# A minibinder for a Pseudomonas lipoprotein

Target, a Pseudomonas lipoprotein or possibly one domain of it: MLKAIGAAWLIATAVAVSGCAGDINKAPVTKQMRVSGDLEDVYYKLTAGAPSDSDCIKWIVRSAIYPKKGEFKIEYGPQSLSGPQIFSSIVGSRNGESVDLTMRDSTWIKNSPYIKAVSNYLESGVCR

Starting binder: SKEEYQEQINAILIRIFSLEEEIMKFNDVESYEKAKKAIDKAIKLVKDIAAKDTDDAEYYEKVIAKLEDEADFLEKLLKEVKAKNGQ

Backbone model:
Amino acid sequence: MLKAIGAAWLIATAVAVSGCAGDINKAPVTKQMRVSGDLEDVYYKLTAGAPSDSDCIKWIVRSAIYPKKGEFKIEYGPQSLSGPQIFSSIVGSRNGESVDLTMRDSTWIKNSPYIKAVSNYLESGVCR
Amino acid sequence: SKEEYQEQINAILIRIFSLEEEIMKFNDVESYEKAKKAIDKAIKLVKDIAAKDTDDAEYYEKVIAKLEDEADFLEKLLKEVKAKNGQ
Repeated sequence: MLKAIGAAWLIATAVAVSGCAGDINKAPVTKQMRVSGDLEDVYYKLTAGAPSDSDCIKWIVRSAIYPKKGEFKIEYGPQSLSGPQIFSSIVGSRNGESVDLTMRDSTWIKNSPYIKAVSNYLESGVCR
Repeated sequence: SKEEYQEQINAILIRIFSLEEEIMKFNDVESYEKAKKAIDKAIKLVKDIAAKDTDDAEYYEKVIAKLEDEADFLEKLLKEVKAKNGQ
């Protein structure tokens, strides 16, 4: 016996999966930097160790570190009535005694002030 | 210059979502109207930029579309708030 209901479910499932927009992981790379230090020290500097209530951390939407993978990810953006908006991300990858930072902006906010502030912080110590 | 245009667009986008945070706090006609007015001005500004920098037209069209969607969304919510308040 064939059941026609199963075909309708597959179509609905495919539509739901394709409805995700603005995936920051697919956004273009806007900046790359290399920062000396181990993975966990660089992650701390960019998160809990950054000046409180500064442009370097106040818009962090979420962050995670994966030490066994040798990677961390930090996502930035504003809150909105429809939930948080992810405008930018920084992915850190261990590279010997350094961390390679890959910075991405969403397709409609380029050279974001989040990436600018973090870049200035890493280069000069000033979150602006 | 293109760098100045991008800084203006970034500032606009951040400003608009900051005004949405005020809406989340107050949820009143004034906060919605303030945000809607800011979006209407932002759309006009991005259209002016697009007329000056035709090389990036596809990008500016995406920004304008996003702003128009946000304006429509806020307008729907504003009508609901006015209806509840007996406007």

All structures and effects on binding here come from computational prediction, and none is measured.

## The helix 1 and helix 3 face

Step 1 sets Ile14Thr with Val63Gln against the starting binder, the first parent, and predicted binding strongly favors the parent. There, Ile14 on helix 1 rests against target Trp59, Pro113 and Tyr114, while Val63 on helix 3 meets target Trp108. The variant cannot be placed reliably on the target. Both substitutions put polar groups against largely nonpolar surfaces, a plausible cost, though their effects cannot be separated.

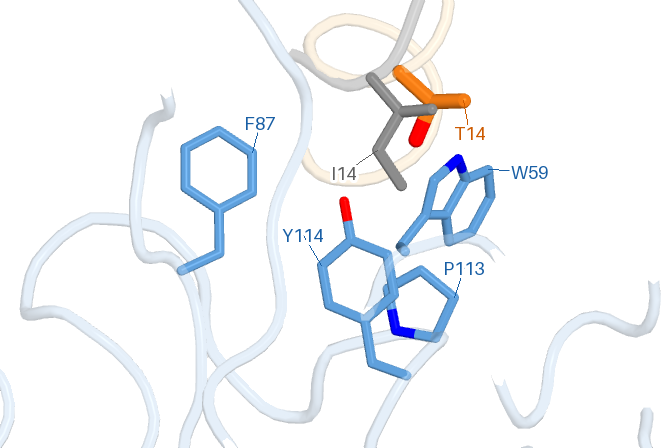
Ile14Thr overlaid on the parent's pose near target Trp59, Phe87, Pro113 and Tyr114, with the old side chain gray, the new one orange and target residues blue. Each close-up shows one of several predicted models, with close polar atoms joined by dashes; a bond that most other predictions lack is treated as absent in the text.

In step 2, the model gives Asn10Tyr with Tyr59Glu severely impaired binding. The parent's Asn10 touches target Ile109 and hydrogen-bonds to the backbone of target Lys110. Binder Tyr59 bonds to the backbone of target Trp108 and lies against Trp108 and Lys110. No dependable pose emerges for the variant, perhaps because one substitution crowds a small polar site and the other removes an aromatic surface.

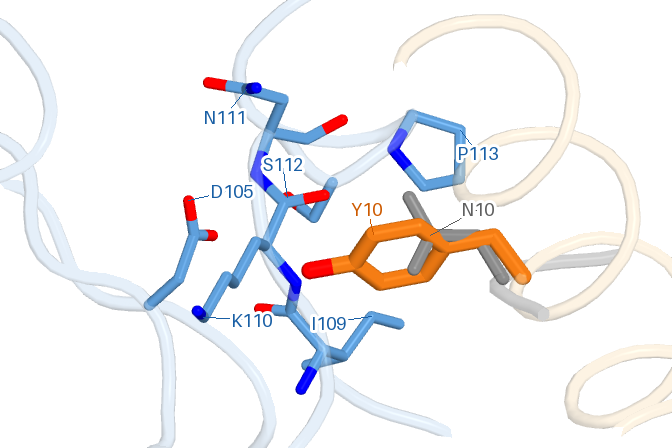
Asn10Tyr overlaid on the parent's pose beside target Ile109, Lys110, Asn111 and Pro113.

Step 3, Ile14Tyr with Lys66Arg, is probably a worse binder by prediction. In the parent, Lys66 on helix 3 leans on target Trp108. The variant's placement is uncertain, so its contacts offer no explanation. Tyrosine may be too bulky for the Ile14 site, but arginine could also contribute despite keeping the charge.

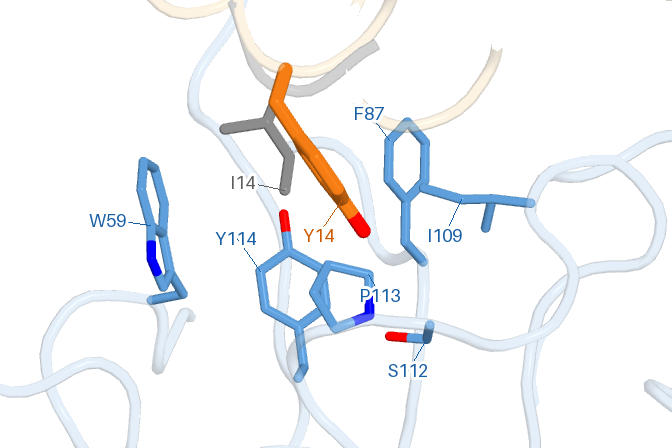
Ile14Tyr near target Trp59, Phe87, Pro113 and Tyr114.

For step 4, calculations indicate that Ile23Val with Lys66Phe disfavors complex formation. The parent's Ile23, on helix 1, contacts target Leu81. Valine shortens that reach, while phenylalanine removes the charge and flexibility beside target Trp108. Either could matter, and the variant again lacks a trustworthy pose. The starting binder remains the parent.

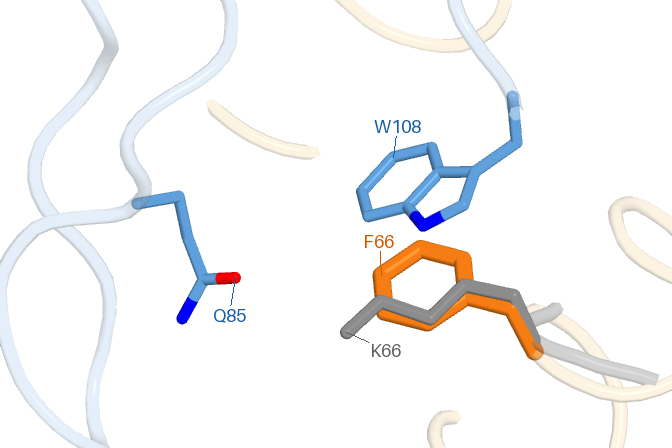
Lys66Phe overlaid on the parent's pose next to target Gln85 and Trp108.

## The target's Phe87–Trp108 patch and its flanks

In step 5, Leu13Ile brings a predicted gain in affinity. Leu13 on helix 1 sits against target Phe87 and Trp108. Isoleucine keeps those contacts and adds target Ile109, and binder Phe17 now also reaches Trp108. Branching closer to the backbone seems to fit the same nonpolar bulk more fully into this patch. The variant becomes the parent.

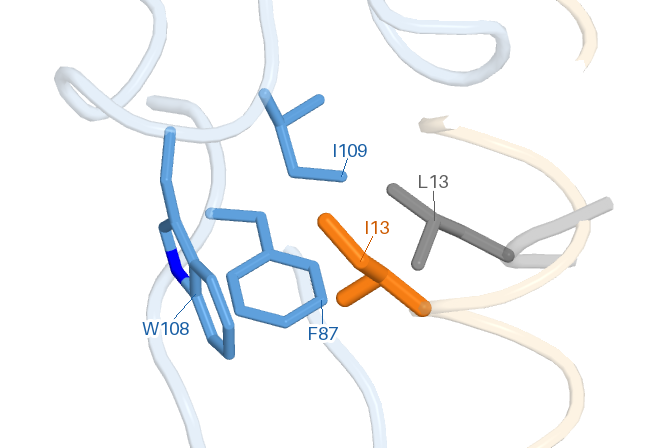
Leu13Ile among target Phe87, Trp108 and Ile109.

The step 6 variant, Ser31Lys with Tyr59Phe, shows poorer predicted binding and is set aside. Position 31 on helix 2 has no stable target contact in either form. Phe59 lies against target Trp108, Ile109 and Lys110 but lacks the hydroxyl that bonded to the Trp108 backbone. The new Ile13 and Phe17 contacts from step 5 also disappear, although binder Lys66 and Glu70 gain hydrogen bonds to target Gln85 and Ser82. The missing hydroxyl is a reasonable suspect, but it is not tested alone.

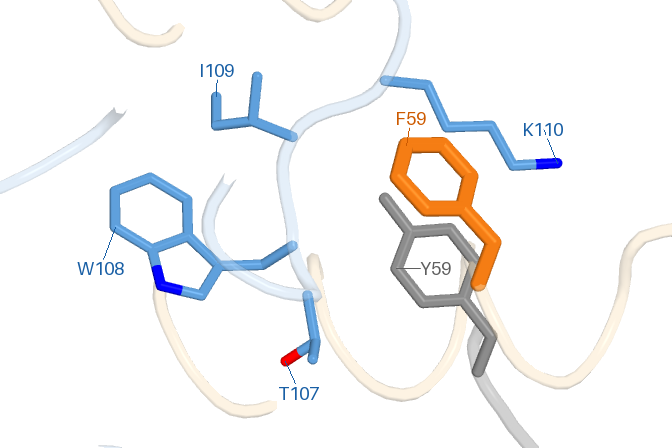
Tyr59Phe beside target Thr107, Trp108, Ile109 and Lys110.

Step 7 compares Ile9Ala and Met24Phe with the parent, and predicted binding is roughly tied. Both lie on helix 1, where position 9 makes no lasting target contact before or after. Met24 spans target Gln79, Ser80 and Leu81, whereas the stiffer phenylalanine keeps only Leu81. The binder shifts, with Ile13 losing target Phe87 and Ile109 while Glu21 gains a hydrogen bond to the target Gln79 backbone. Gains and losses may cancel, and the parent stays.

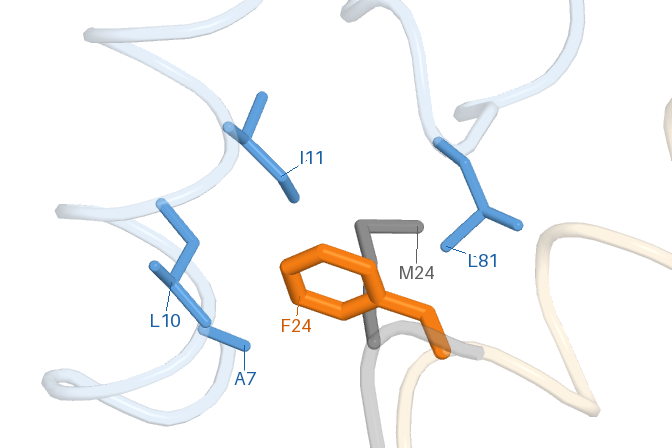
Met24Phe near target Ala7, Leu10, Ile11 and Leu81, with the parent overlaid on the new pose.

In step 8, the model gives Gln6Glu with Ile13Leu improved binding. Gln6 on helix 1 touches target Lys110, and glutamate extends this to Asn111. A negative charge plausibly suits the neighboring lysine. The restored Leu13 keeps target Phe87 and Trp108 but gives up Ile109, while binder Lys62 gains Thr107 and Trp108.

This variant becomes the parent. It differs from the starting binder only by Gln6Glu, so that substitution accounts for its predicted advantage over the start. Whether Ile13 would add to Glu6 is untested.

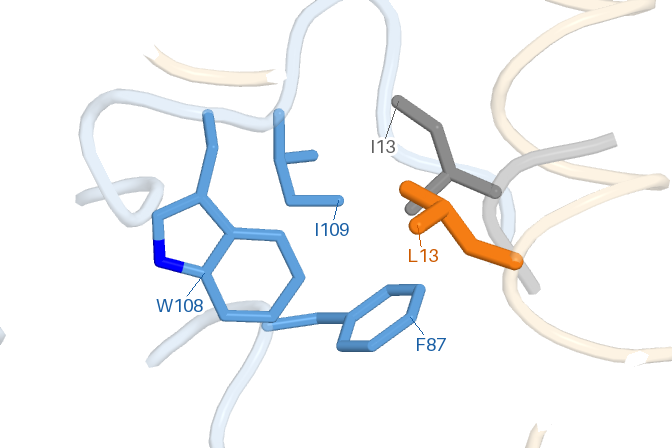
Ile13Leu among target Phe87, Trp108 and Ile109.

Step 9, Leu13Met with Glu61Arg, is predicted to be a poorer binder and is not kept. Methionine meets target Phe87 and Trp108 just as leucine does, and position 61 on helix 3 holds no steady contact either way. A salt bridge between binder Glu7 and target Lys116 is lost. Added flexibility or the charge reversal could be responsible, and the contacts do not say which.

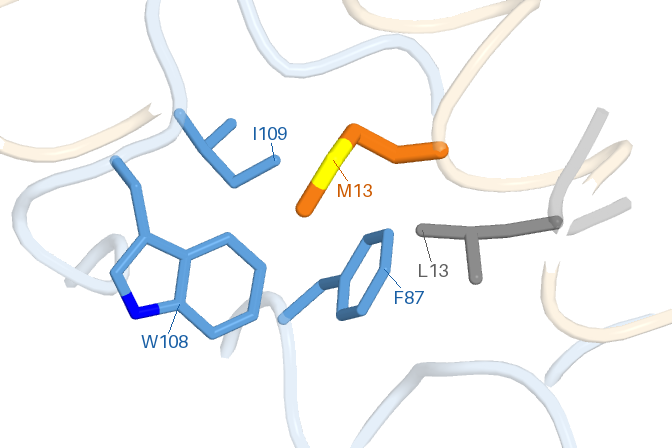
Leu13Met facing target Phe87, Trp108 and Ile109.

## The target's Pro78–Gln85 loop

For step 10, calculations indicate that Glu3Val with Phe17Gly strongly disfavors complex formation, so the parent stays. On helix 1, Glu3 only grazes target Asn111 and Lys116, and valine still brushes Asn111. Phe17, however, fills the space between target Pro78, Ser80, Gln85 and Phe87, while glycine merely skims Pro78 and Gln79. Losing the ring is the likelier cause, and glycine also tends to destabilize helices, though neither substitution is isolated.

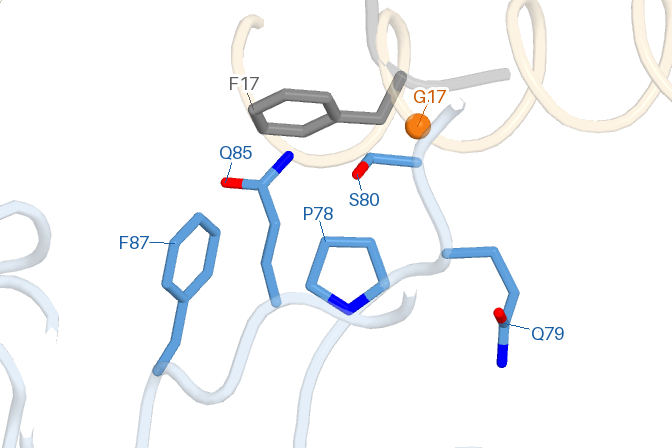
Phe17Gly beside target Pro78, Gln79, Ser80, Gln85 and Phe87.

In step 11, Glu21Leu with Lys62Ala yields a predicted gain in affinity. Glu21 on helix 1 hardly reaches target Gln79, whereas leucine settles against Gln79 and Ser80. On helix 3, Ala62 keeps the lysine's contacts with target Thr107 and Trp108, suggesting that a long side chain is unnecessary there. Binder Glu7 gains a hydrogen bond to target Asn111, and Met24 loses Ser80. Better nonpolar cover of the loop may help, but the credit belongs to the pair. Both carry forward into the new parent.

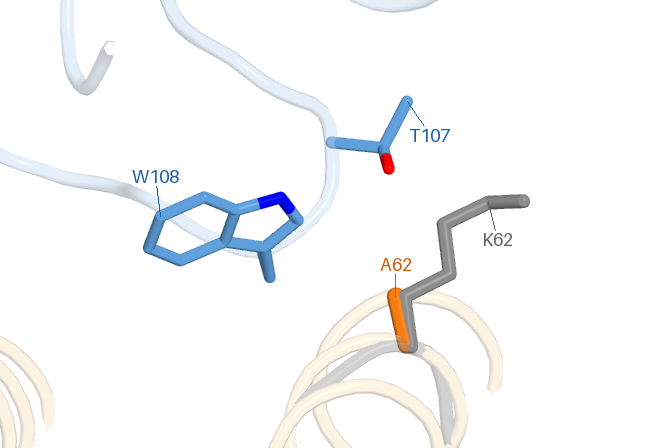
Lys62Ala next to target Thr107 and Trp108, with the parent overlaid on the new pose.

The step 12 variant, Leu21Glu with Lys66Glu, shows much poorer predicted binding. Glu21 keeps target Gln79 but loses Ser80. In this parent, Lys66 hydrogen-bonds to target Gln85 as well as lying against Trp108, and glutamate retains only the Trp108 contact. Both substitutions thus give up a contact with the same loop, and neither is kept.

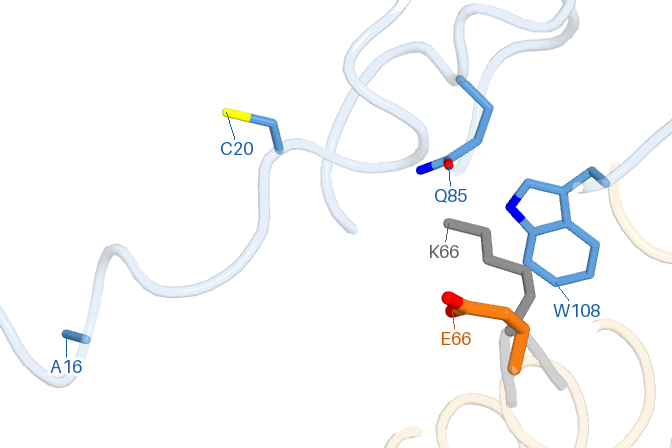
Lys66Glu near target Ala16, Cys20, Gln85 and Trp108.

Step 13 sets Lys66Glu alone against the parent, and the predicted advantage lies heavily with the parent. Glu66 stays on target Trp108 but hydrogen-bonds to Thr107 instead of Gln85. Farther away, binder Glu7 loses its links to target Asn111 and Lys116, and Ile14 loses Phe87. This substitution is enough for a loss like that of step 12. Lysine's reach and terminal amine appear to suit the site, consistent with the arginine and phenylalanine variants, although those carry other substitutions.

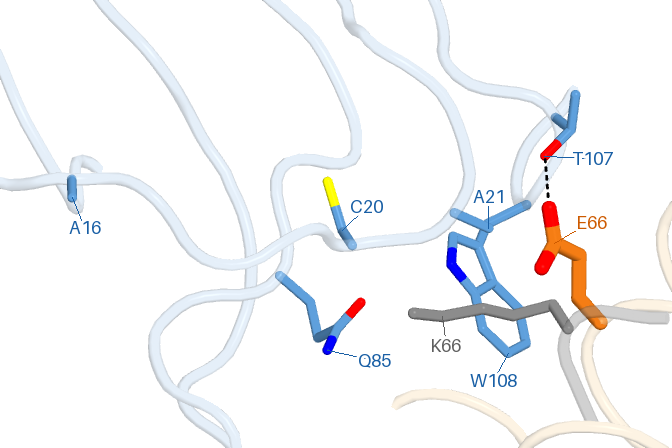
Lys66Glu with target Ala16, Cys20, Gln85, Thr107 and Trp108.

In step 14, the model gives Leu21Gln with Leu45Glu impaired binding, and the parent stands. Gln21, like glutamate, touches target Gln79 without Ser80, which fits a preference for leucine here. Position 45 on helix 2 has no steady target contact in either form, but a charge in place of leucine might disturb the binder's own fold.

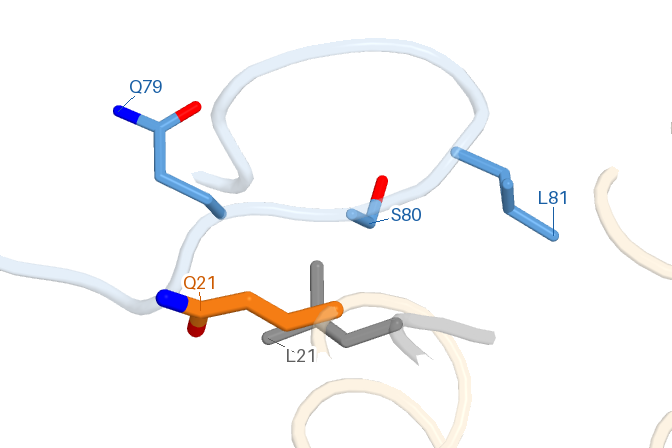
Leu21Gln beside target Gln79, Ser80 and Leu81.

## Helix 3 and the rim of the interface

Step 15, Glu70Asp with Lys76Glu, is predicted to be a far worse binder. Both sit on helix 3, where the parent's Glu70 just brushes target Gln85 and Lys76 just brushes target Leu10. The variant has no reliable pose, and such faint contacts do not explain so large a loss.

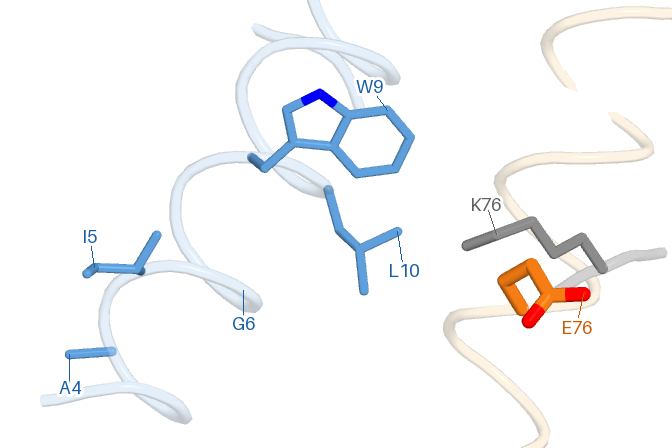
Lys76Glu near target Ala4, Ile5, Gly6, Trp9 and Leu10.

For step 16, calculations indicate that Tyr32Asn with Tyr59Val strongly disfavors complex formation. The parent's Tyr32 on helix 2 is only marginally in contact with target Leu81, while Tyr59 covers target Trp108, Ile109 and Lys110. The variant cannot be positioned with confidence. Valine probably covers too little of that stretch, though losing Tyr32 may also matter. The parent is retained.

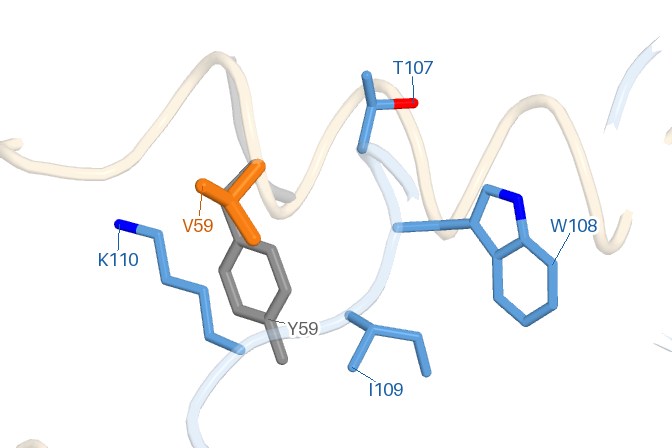
Tyr59Val overlaid on the parent's pose beside target Thr107, Trp108, Ile109 and Lys110.

## The whole interface

The best design is the step 11 variant, carrying Gln6Glu, Glu21Leu and Lys62Ala. Its interface is modelled with confidence, and its predicted binding is far better than that of the starting binder.

Final binder: SKEEYEEQINAILIRIFSLELEIMKFNDVESYEKAKKAIDKAIKLVKDIAAKDTDDAEYYEAVIAKLEDEADFLEKLLKEVKAKNGQ

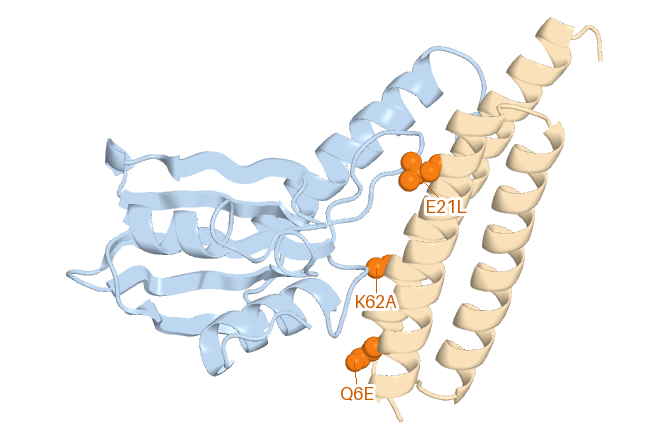
The final complex, with the target pale blue, the binder pale orange and side chains that differ from the start as orange spheres.

The predictions favor a nonpolar center with polar edges. Binder Leu13, Tyr59, Ala62, Val63 and Lys66 surround target Trp108, while Ile14 and Phe17 meet target Phe87. They support leucine or isoleucine at 13, isoleucine at 14, a large ring at 17 and tyrosine at 59, with alanine sufficient at 62. Lysine at 66, reaching target Gln85, is preferred.

Along the target's Gln79–Leu81 stretch, the favored design places binder Leu21, Ile23, Met24, Phe73 and Leu77, with Glu20 bonding to the Leu81 backbone. At the opposite edge, binder Glu6, Glu7 and Asp56 complement target Lys110, Asn111 and Lys116, and Asn10 supplies backbone hydrogen bonds.

The clearest thing to avoid is glutamate at 66. On the weaker evidence of paired substitutions, the predictions also disfavor removing the ring at 17, replacing Asn10, Ile14 or Tyr59, and putting polar side chains at 21 or 63.